# Mutating a minibinder against an FHA domain-containing protein

The surface this binder covers is made largely of loops and strands, with hydrophobic side chains lying among exposed backbone groups and a few charges. It belongs to an FHA domain-containing protein from Ceutorhynchus assimilis.

Target sequence: MEYQSPAKWSLRQIFTQSIIQLESLAETDVGRSKEAGLYLESAYLSRRHAVFVVDVDGNLMLRDLVTAFGTFVNGIALPSGGNQVLAHGDIVSFGLAHYGEATPPFLKMCFFEMITHDLQCNGRC

Starting binder, 65 residues: SLSPEEQAEIIVDKILKEVEGAKTTREILRIAARRIRKDTDDEEVINIVGKRMMKYMTKFNEENQ

Predicted starting complex, target first:
């Protein structure tokens, strides 16, 4: 088995620079439930808001779980319930959509940069 | 002293100059976040700047599809 066949992924919080490593071949949910893999304390997130999926090929996908206030890639909302394959350097964020009369605050703690490790970008991306 | 709205306008003006050469909303967002980190820790100012930049990026994306 090739040691580095699956890429490893981390989230870097854009404002604090904190790093959270994602588990390979697994799902990590995002939400305001304390049971979420990535817990974000915001009234504008659902209890299970989105999910990160690292597949057998090492691709990272993000899926919105049909949320009222949205899941964003590079500042642009995914369609409701939509998904997107992410690349190194993509910035994801959550719970920022304008919905009806609700205007969510710009919560800096809800922004993360996607970091792939090692061989796919040789650490230079 | 400056109101939060006035402080935010100064920061937005800096961001708009810094993004003149940007090609993607990812680049714009990174520049905006860096400027916000440098210039303020006031939650109200951050909220105003952030919301304006989200709208800017939406329009940028529509114009560059």
């Amino acid at each position: 088995m090739e040691y580095q066949s699956p890429a490893k992924w981390s989230l870097r919080q854009i404002f604090t620079q904190s790093i959270i490593q994602l588990e390979s071949l697994a799902e990590t949910d995002v939400g305001r439930s304390k049971e979420a893999g990535l817990y974000l304390e915001s009234a504008y997130l659902s209890r299970r808001h989105a999910v990160f999926v690292v597949d057998v090929d090492g691709n990272l996908m993000l899926r919105d779980l049909v949320t009222a206030f949205g899941t964003f890639v590079n500042g642009i909302a995914l369609p409701s319930g939509g998904n997107q394959v992410l690349a190194h350097g993509d910035i994801v964020s959550f719970g920022l959509a304008h919905y009806g009369e609700a205007t969510p605050p710009f919560l800096k703690m809800c922004f993360f940069e996607m970091i792939t490790h090692d061989l796919q970008c040789n650490g230079r991306c | 002293s400056l109101s939060p709205e006035e402080q935010a306008e100064i920061i937005v003006d800096k961001i708009l100059k810094e993004v003149e050469g940007a090609k993607t909303t990812r680049e714009i967002l990174r520049i905006a976040a860096r400027r916000i980190r440098k210039d303020t820790d006031d939650e109200e100012v951050i909220n105003i700047v952030g919301k304006r930049m989200m709208k800017y990026m939406t329009k940028f994306n529509e114009e560059n599809q």

The binder meets the target through its second and third helices. All structures and binding effects here are predictions from modelled interfaces, not measurements. Each candidate is made from, and compared with, the best design so far, called the parent sequence. Mutations are always in the binder.

## Thr25Ile, Ala33Glu and Met54Phe

Does this candidate gain or lose predicted affinity?

Result: It loses a great deal, and no reliable complex emerges. In the parent sequence, Thr25 hydrogen-bonds to the backbone of target Asn74, Ala33 touches target Phe15, and Met54 lies against target Phe72, Gly75, Leu96 and Phe106. The missing hydroxyl, the charge beside a ring or the stiffer side chain could each be responsible.

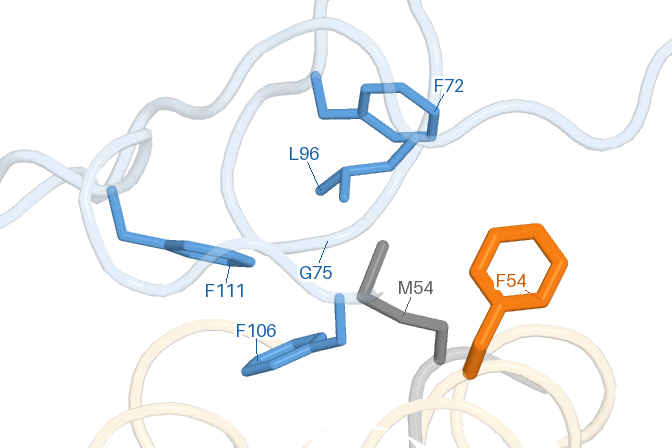
Met54Phe laid onto the parent's pose near target Phe72, Gly75, Leu96 and Phe106, with the old side chain gray, the new one orange and target residues blue. The close-ups each come from a single predicted structure, whose polar contacts are dashed; the description keeps to bonds found in a majority of the models.

## Asn61Lys

Is Asn61Lys predicted to harm or help binding?

Result: Very harmful, apparently. Asn61, in the third helix, rests on target Ile76, which lysine only grazes. A flexible, charged side chain may be a poor partner for this hydrophobic residue, and new contacts with target Leu107 elsewhere do not compensate.

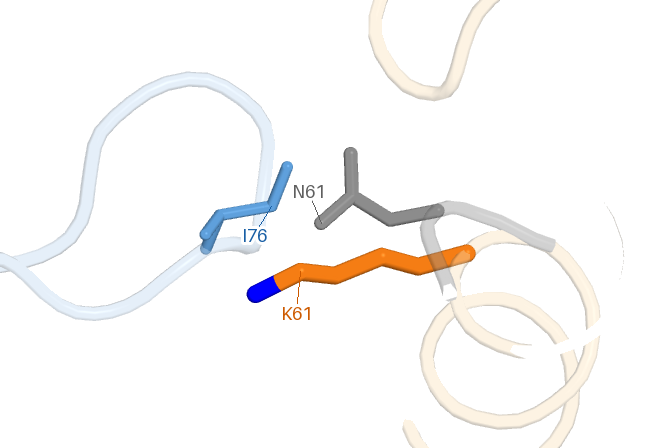
Asn61Lys beside target Ile76.

## Arg26Pro, Lys51Met and Met57Ile

What do these mutations do to computed affinity?

Result: They lower it, and the binder shifts. In the second helix, proline gives up Arg26's salt bridge to target Asp90 and its hydrogen bond to the backbone of target His88, a plausible cost. Position 51 also moves from target Pro105 to Thr103, and Ile57 makes no lasting contact.

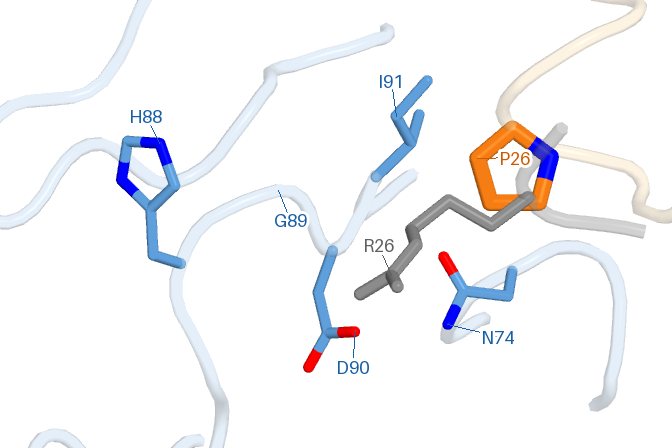
Arg26Pro near target Asn74, His88, Asp90 and Ile91.

## Arg30Tyr

Would this candidate be expected to bind less well than the parent sequence?

Result: Yes, much less well. Arg30, in the second helix, pairs with target Glu113 and hydrogen-bonds to the backbone of target Gly89. Tyrosine does neither, only brushing target Arg12 and Glu113. The site seems to need a long, positively charged donor.

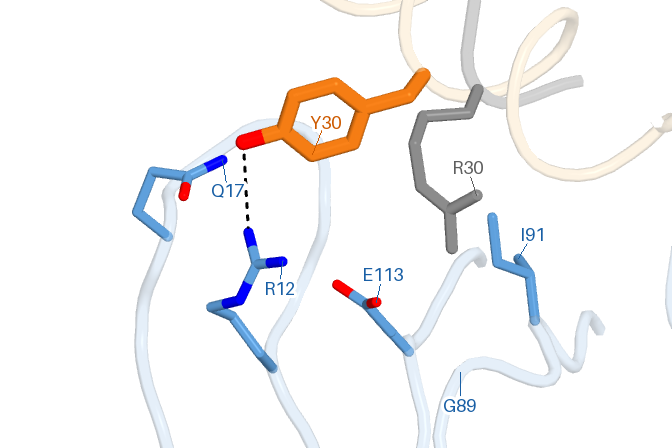
Arg30Tyr near target Arg12, Gly89 and Glu113.

## Leu29Ile, Lys51Arg and Met57Tyr

How do these mutations affect modelled binding strength?

Result: It decreases sharply. Ile29 keeps leucine's partners, target Asn74, Ile91 and Phe111. Arg51 trades target Pro105 for Thr103, Tyr57 stays marginal, and binder Thr25 loses its hydrogen bond. These modest changes do not clearly explain so large a drop.

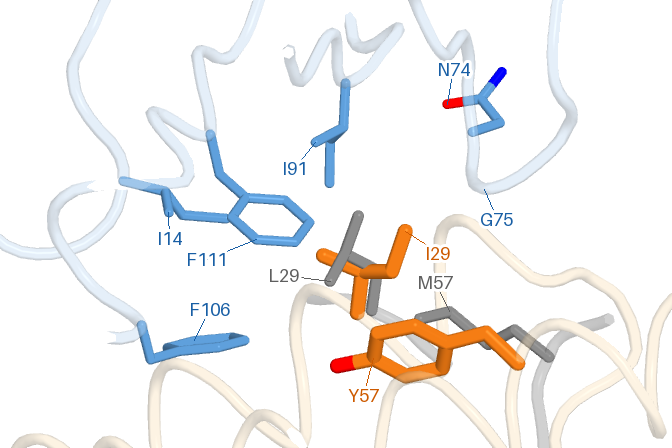
Leu29Ile and Met57Tyr near target Asn74, Gly75, Ile91 and Phe111.

## Thr25Ala, Gly50Pro and Lys51Arg

What consequence do these mutations have for predicted binding?

Result: It becomes much weaker, with no dependable pose. Alanine lacks Thr25's hydroxyl, proline may distort the third helix where Gly50 skims target Phe106, and arginine enlarges the side chain beside target Pro105. Their effects cannot be separated.

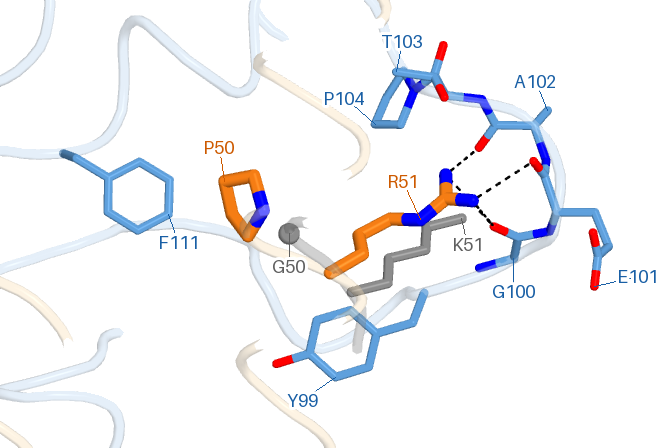
Lys51Arg and Gly50Pro near target Tyr99 to Pro104 and Phe111.

## Leu29Phe, Ala33Glu and Ile46Met

Is affinity predicted to rise or fall for this candidate?

Result: It falls steeply, and the binder cannot be placed with confidence. Phenylalanine may crowd Leu29's site at target Ile91 and Phe111, while methionine reshapes Ile46's contact with target Phe106 and Lys108. Ala33Glu again brings a charge toward target Phe15, though never on its own.

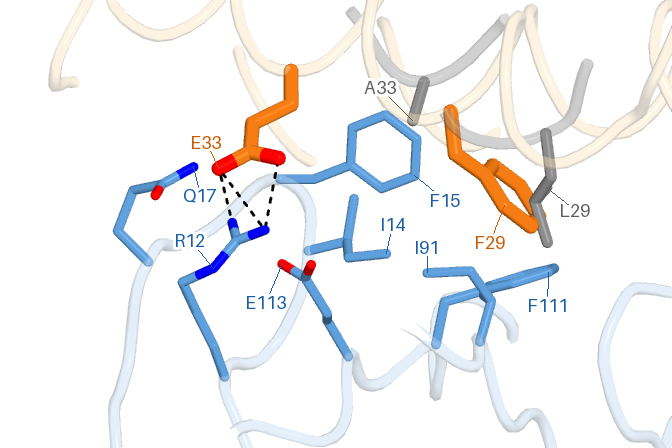
Leu29Phe and Ala33Glu near target Ile14, Phe15, Ile91 and Phe111.

## Arg26Tyr, Leu29Ser and Met57Tyr

Do these mutations help or harm modelled binding?

Result: They appear very harmful, leaving no convincing complex. Tyr26 cannot form a salt bridge with target Asp90, and small, polar Ser29 probably leaves target Ile91 and Phe111 poorly covered. Tyr57 adds bulk at the interface's edge, with unknown effect.

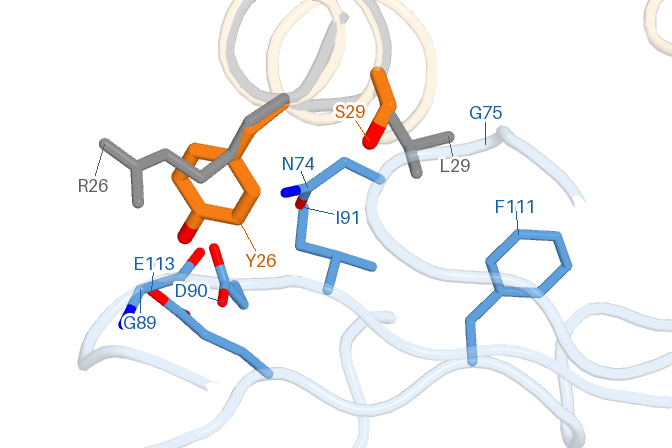
Arg26Tyr and Leu29Ser laid onto the parent's pose near target Asn74, Asp90, Ile91 and Phe111.

## Arg26Asn

What does Arg26Asn do to predicted affinity?

Result: It lowers it. Asparagine hydrogen-bonds to target Asn74, but the links to target His88 and Asp90 disappear and the binder shifts. This single mutation suggests that position 26 needs reach and positive charge, beyond simply being polar.

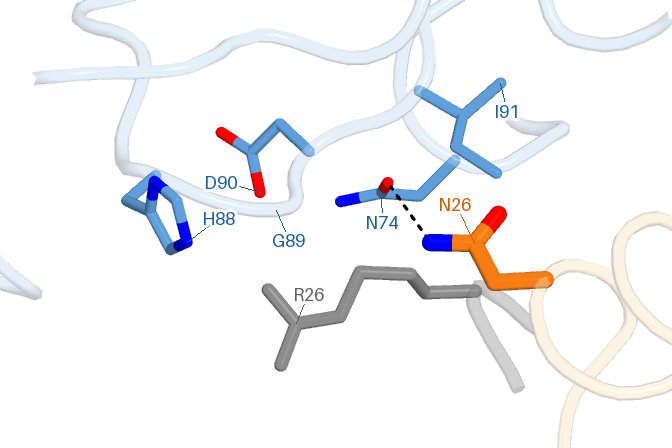
Arg26Asn near target Asn74, His88 and Asp90.

## Asn47Arg

Would this candidate bind less well in the model than the parent sequence?

Result: Yes, far less well, and its placement is uncertain. Asn47, in the third helix, sits against target Pro105 and hydrogen-bonds to the backbone of target Phe106. Arginine is probably too long for such a close approach.

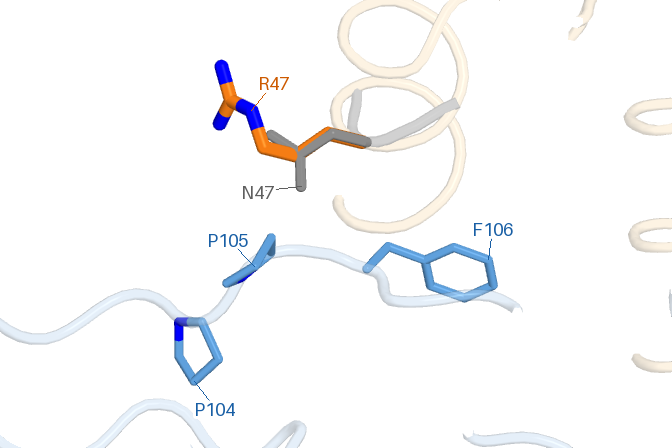
Asn47Arg laid onto the parent's pose near target Pro104, Pro105 and Phe106.

## Arg37Leu, Lys51Met and Met57Tyr

What is the impact of these mutations on computed binding strength?

Result: It decreases greatly, with no trustworthy pose. Leucine cannot make Arg37's side-chain hydrogen bond to the backbone of target Ile14. That may matter, but the changes at 51 and 57 prevent a firm assignment.

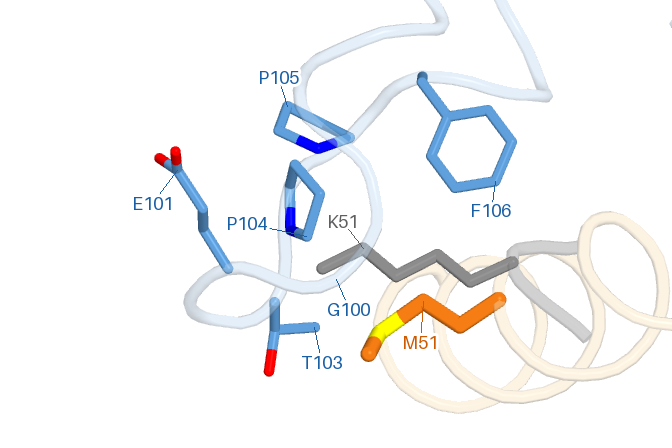
Lys51Met near target Thr103, Pro104, Pro105 and Phe106.

## Asn61His

What follows from Asn61His for predicted binding?

Result: It becomes stronger, and this candidate becomes the parent sequence. Histidine rests on target Ile76 just as asparagine does, so the contacts alone do not explain the gain. A flat, mostly neutral ring may cover isoleucine better than an amide or a charged lysine.

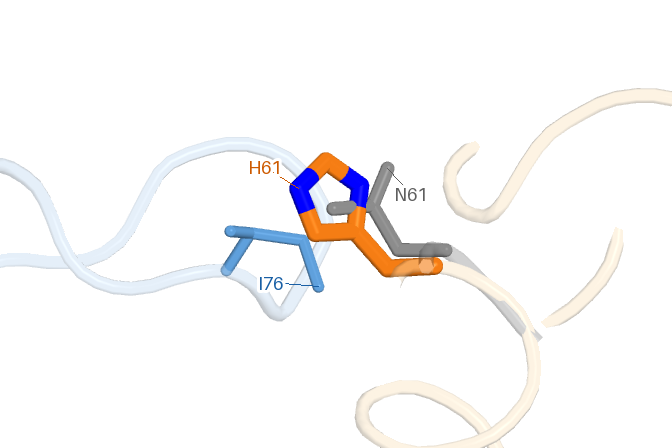
Asn61His beside target Ile76.

## Lys51Glu

Does this candidate gain or lose affinity in the model?

Result: It loses heavily. Lys51 lies against target Pro105, whereas glutamate scarcely reaches target Thr103. The binder shifts, and its Ile46 and Asn47 lose their hold on target Phe106. Negative charge may be unwelcome beside this loop, which carries the target's Glu101.

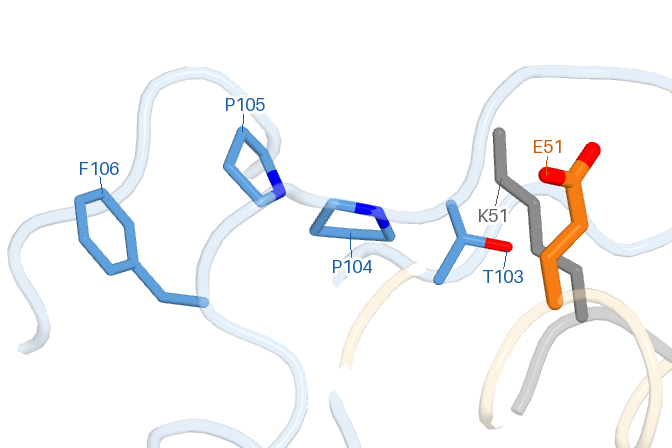
Lys51Glu near target Thr103, Pro105 and Phe106.

## Arg26Lys, Ala33Leu and Glu43Asp

Is this combination predicted to be harmful or helpful?

Result: Helpful, apparently, and all three mutations join the parent sequence. Lys26 preserves the links to target His88 and Asp90. Leu33 extends alanine's contact with target Ile14 and Phe15 to Ile91, Phe106 and Phe111. In the third helix, Asp43 forms a salt bridge with target Lys108, where glutamate has no lasting partner. Better packing and charge pairing may both contribute.

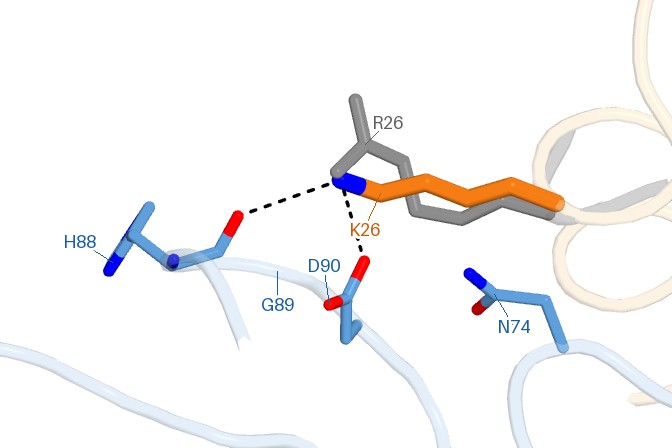
Arg26Lys near target Asn74, His88, Gly89 and Asp90.

## Ile31Val, Arg37Lys and Lys51Met

What do these mutations do to expected affinity?

Result: They leave it about unchanged, and the parent sequence stays. Position 31 remains out of contact. Lys37 keeps target Phe15 but drops the hydrogen bond to Ile14, Met51 makes only glancing contacts, and binder Asp43 loses its salt bridge. Binder Ile36 newly touches target Phe106, perhaps offsetting these losses.

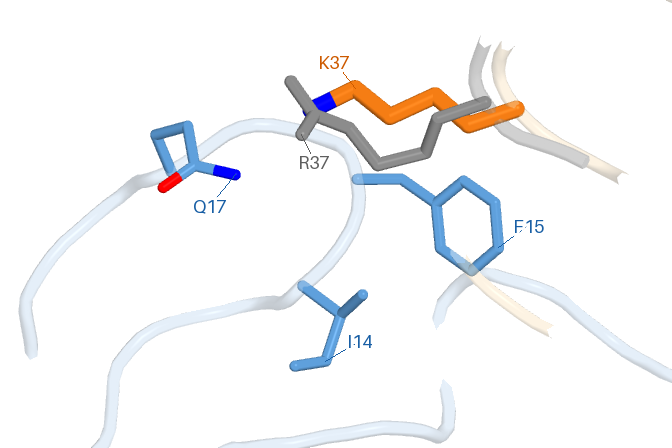
Arg37Lys near target Ile14, Phe15 and Gln17.

## Glu9Gln, Gly50Ile and Lys51Met

Would this candidate be predicted to bind less well than the parent sequence?

Result: No, it is predicted to bind better, and all three mutations are kept. Position 9, in the first helix, stays off the interface. Where Gly50 only skims target Phe106, Ile50 lies against target Leu107 and Phe111. Met51 leaves target Thr103 and Pro105 for Leu107, and binder Asn47 switches its backbone hydrogen bonding from target Phe106 to Pro104 and Leu107. Added hydrophobic packing is a likely reason, though no mutation is isolated.

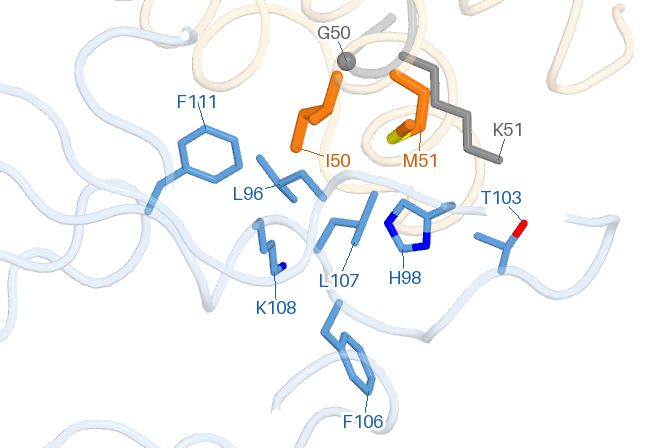
Lys51Met and Gly50Ile near target Thr103, Phe106, Leu107 and Phe111.

## The resulting design

This last candidate is the best overall, with a confidently modelled interface and far better predicted binding than the start. It carries Glu9Gln, Arg26Lys, Ala33Leu, Glu43Asp, Gly50Ile, Lys51Met and Asn61His.

Final sequence: SLSPEEQAQIIVDKILKEVEGAKTTKEILRIALRRIRKDTDDDEVINIVIMRMMKYMTKFHEENQ

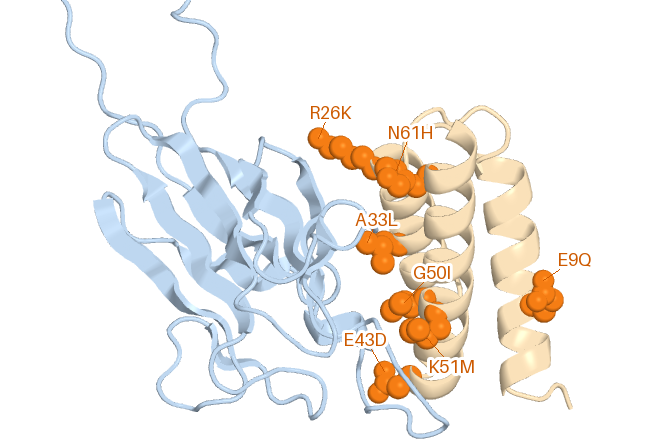
The final complex, with the target pale blue, the binder pale orange and side chains that differ from the start as orange spheres.

## What this target wants from a binder

On the binder's second helix, the predictions favor long, positive side chains at 26 and 30, facing target Asp90 and Glu113. Leucines at 29 and 33 cover the hydrophobic patch around target Ile91 and Phe15. Thr25 and Arg37 reach the target's backbone, although a candidate with Lys37 scores about as well as its parent.

On the third helix, they favor compact Asn47 against the target's backbone, Asp43 near target Lys108, and neutral His61 on target Ile76. Hydrophobic Ile50 and Met51 meet target Leu107, and Met54 covers target Phe72 and Leu96. Support for Leu33, Asp43, Ile50 and Met51 comes only from combined mutations.

Single mutations argue against asparagine at 26, tyrosine at 30, arginine at 47, glutamate at 51 and lysine at 61. Less certainly, the predictions also disfavor replacing Thr25 or Leu29, or introducing glutamate at 33, tyrosine at 57 or proline in the interface helices.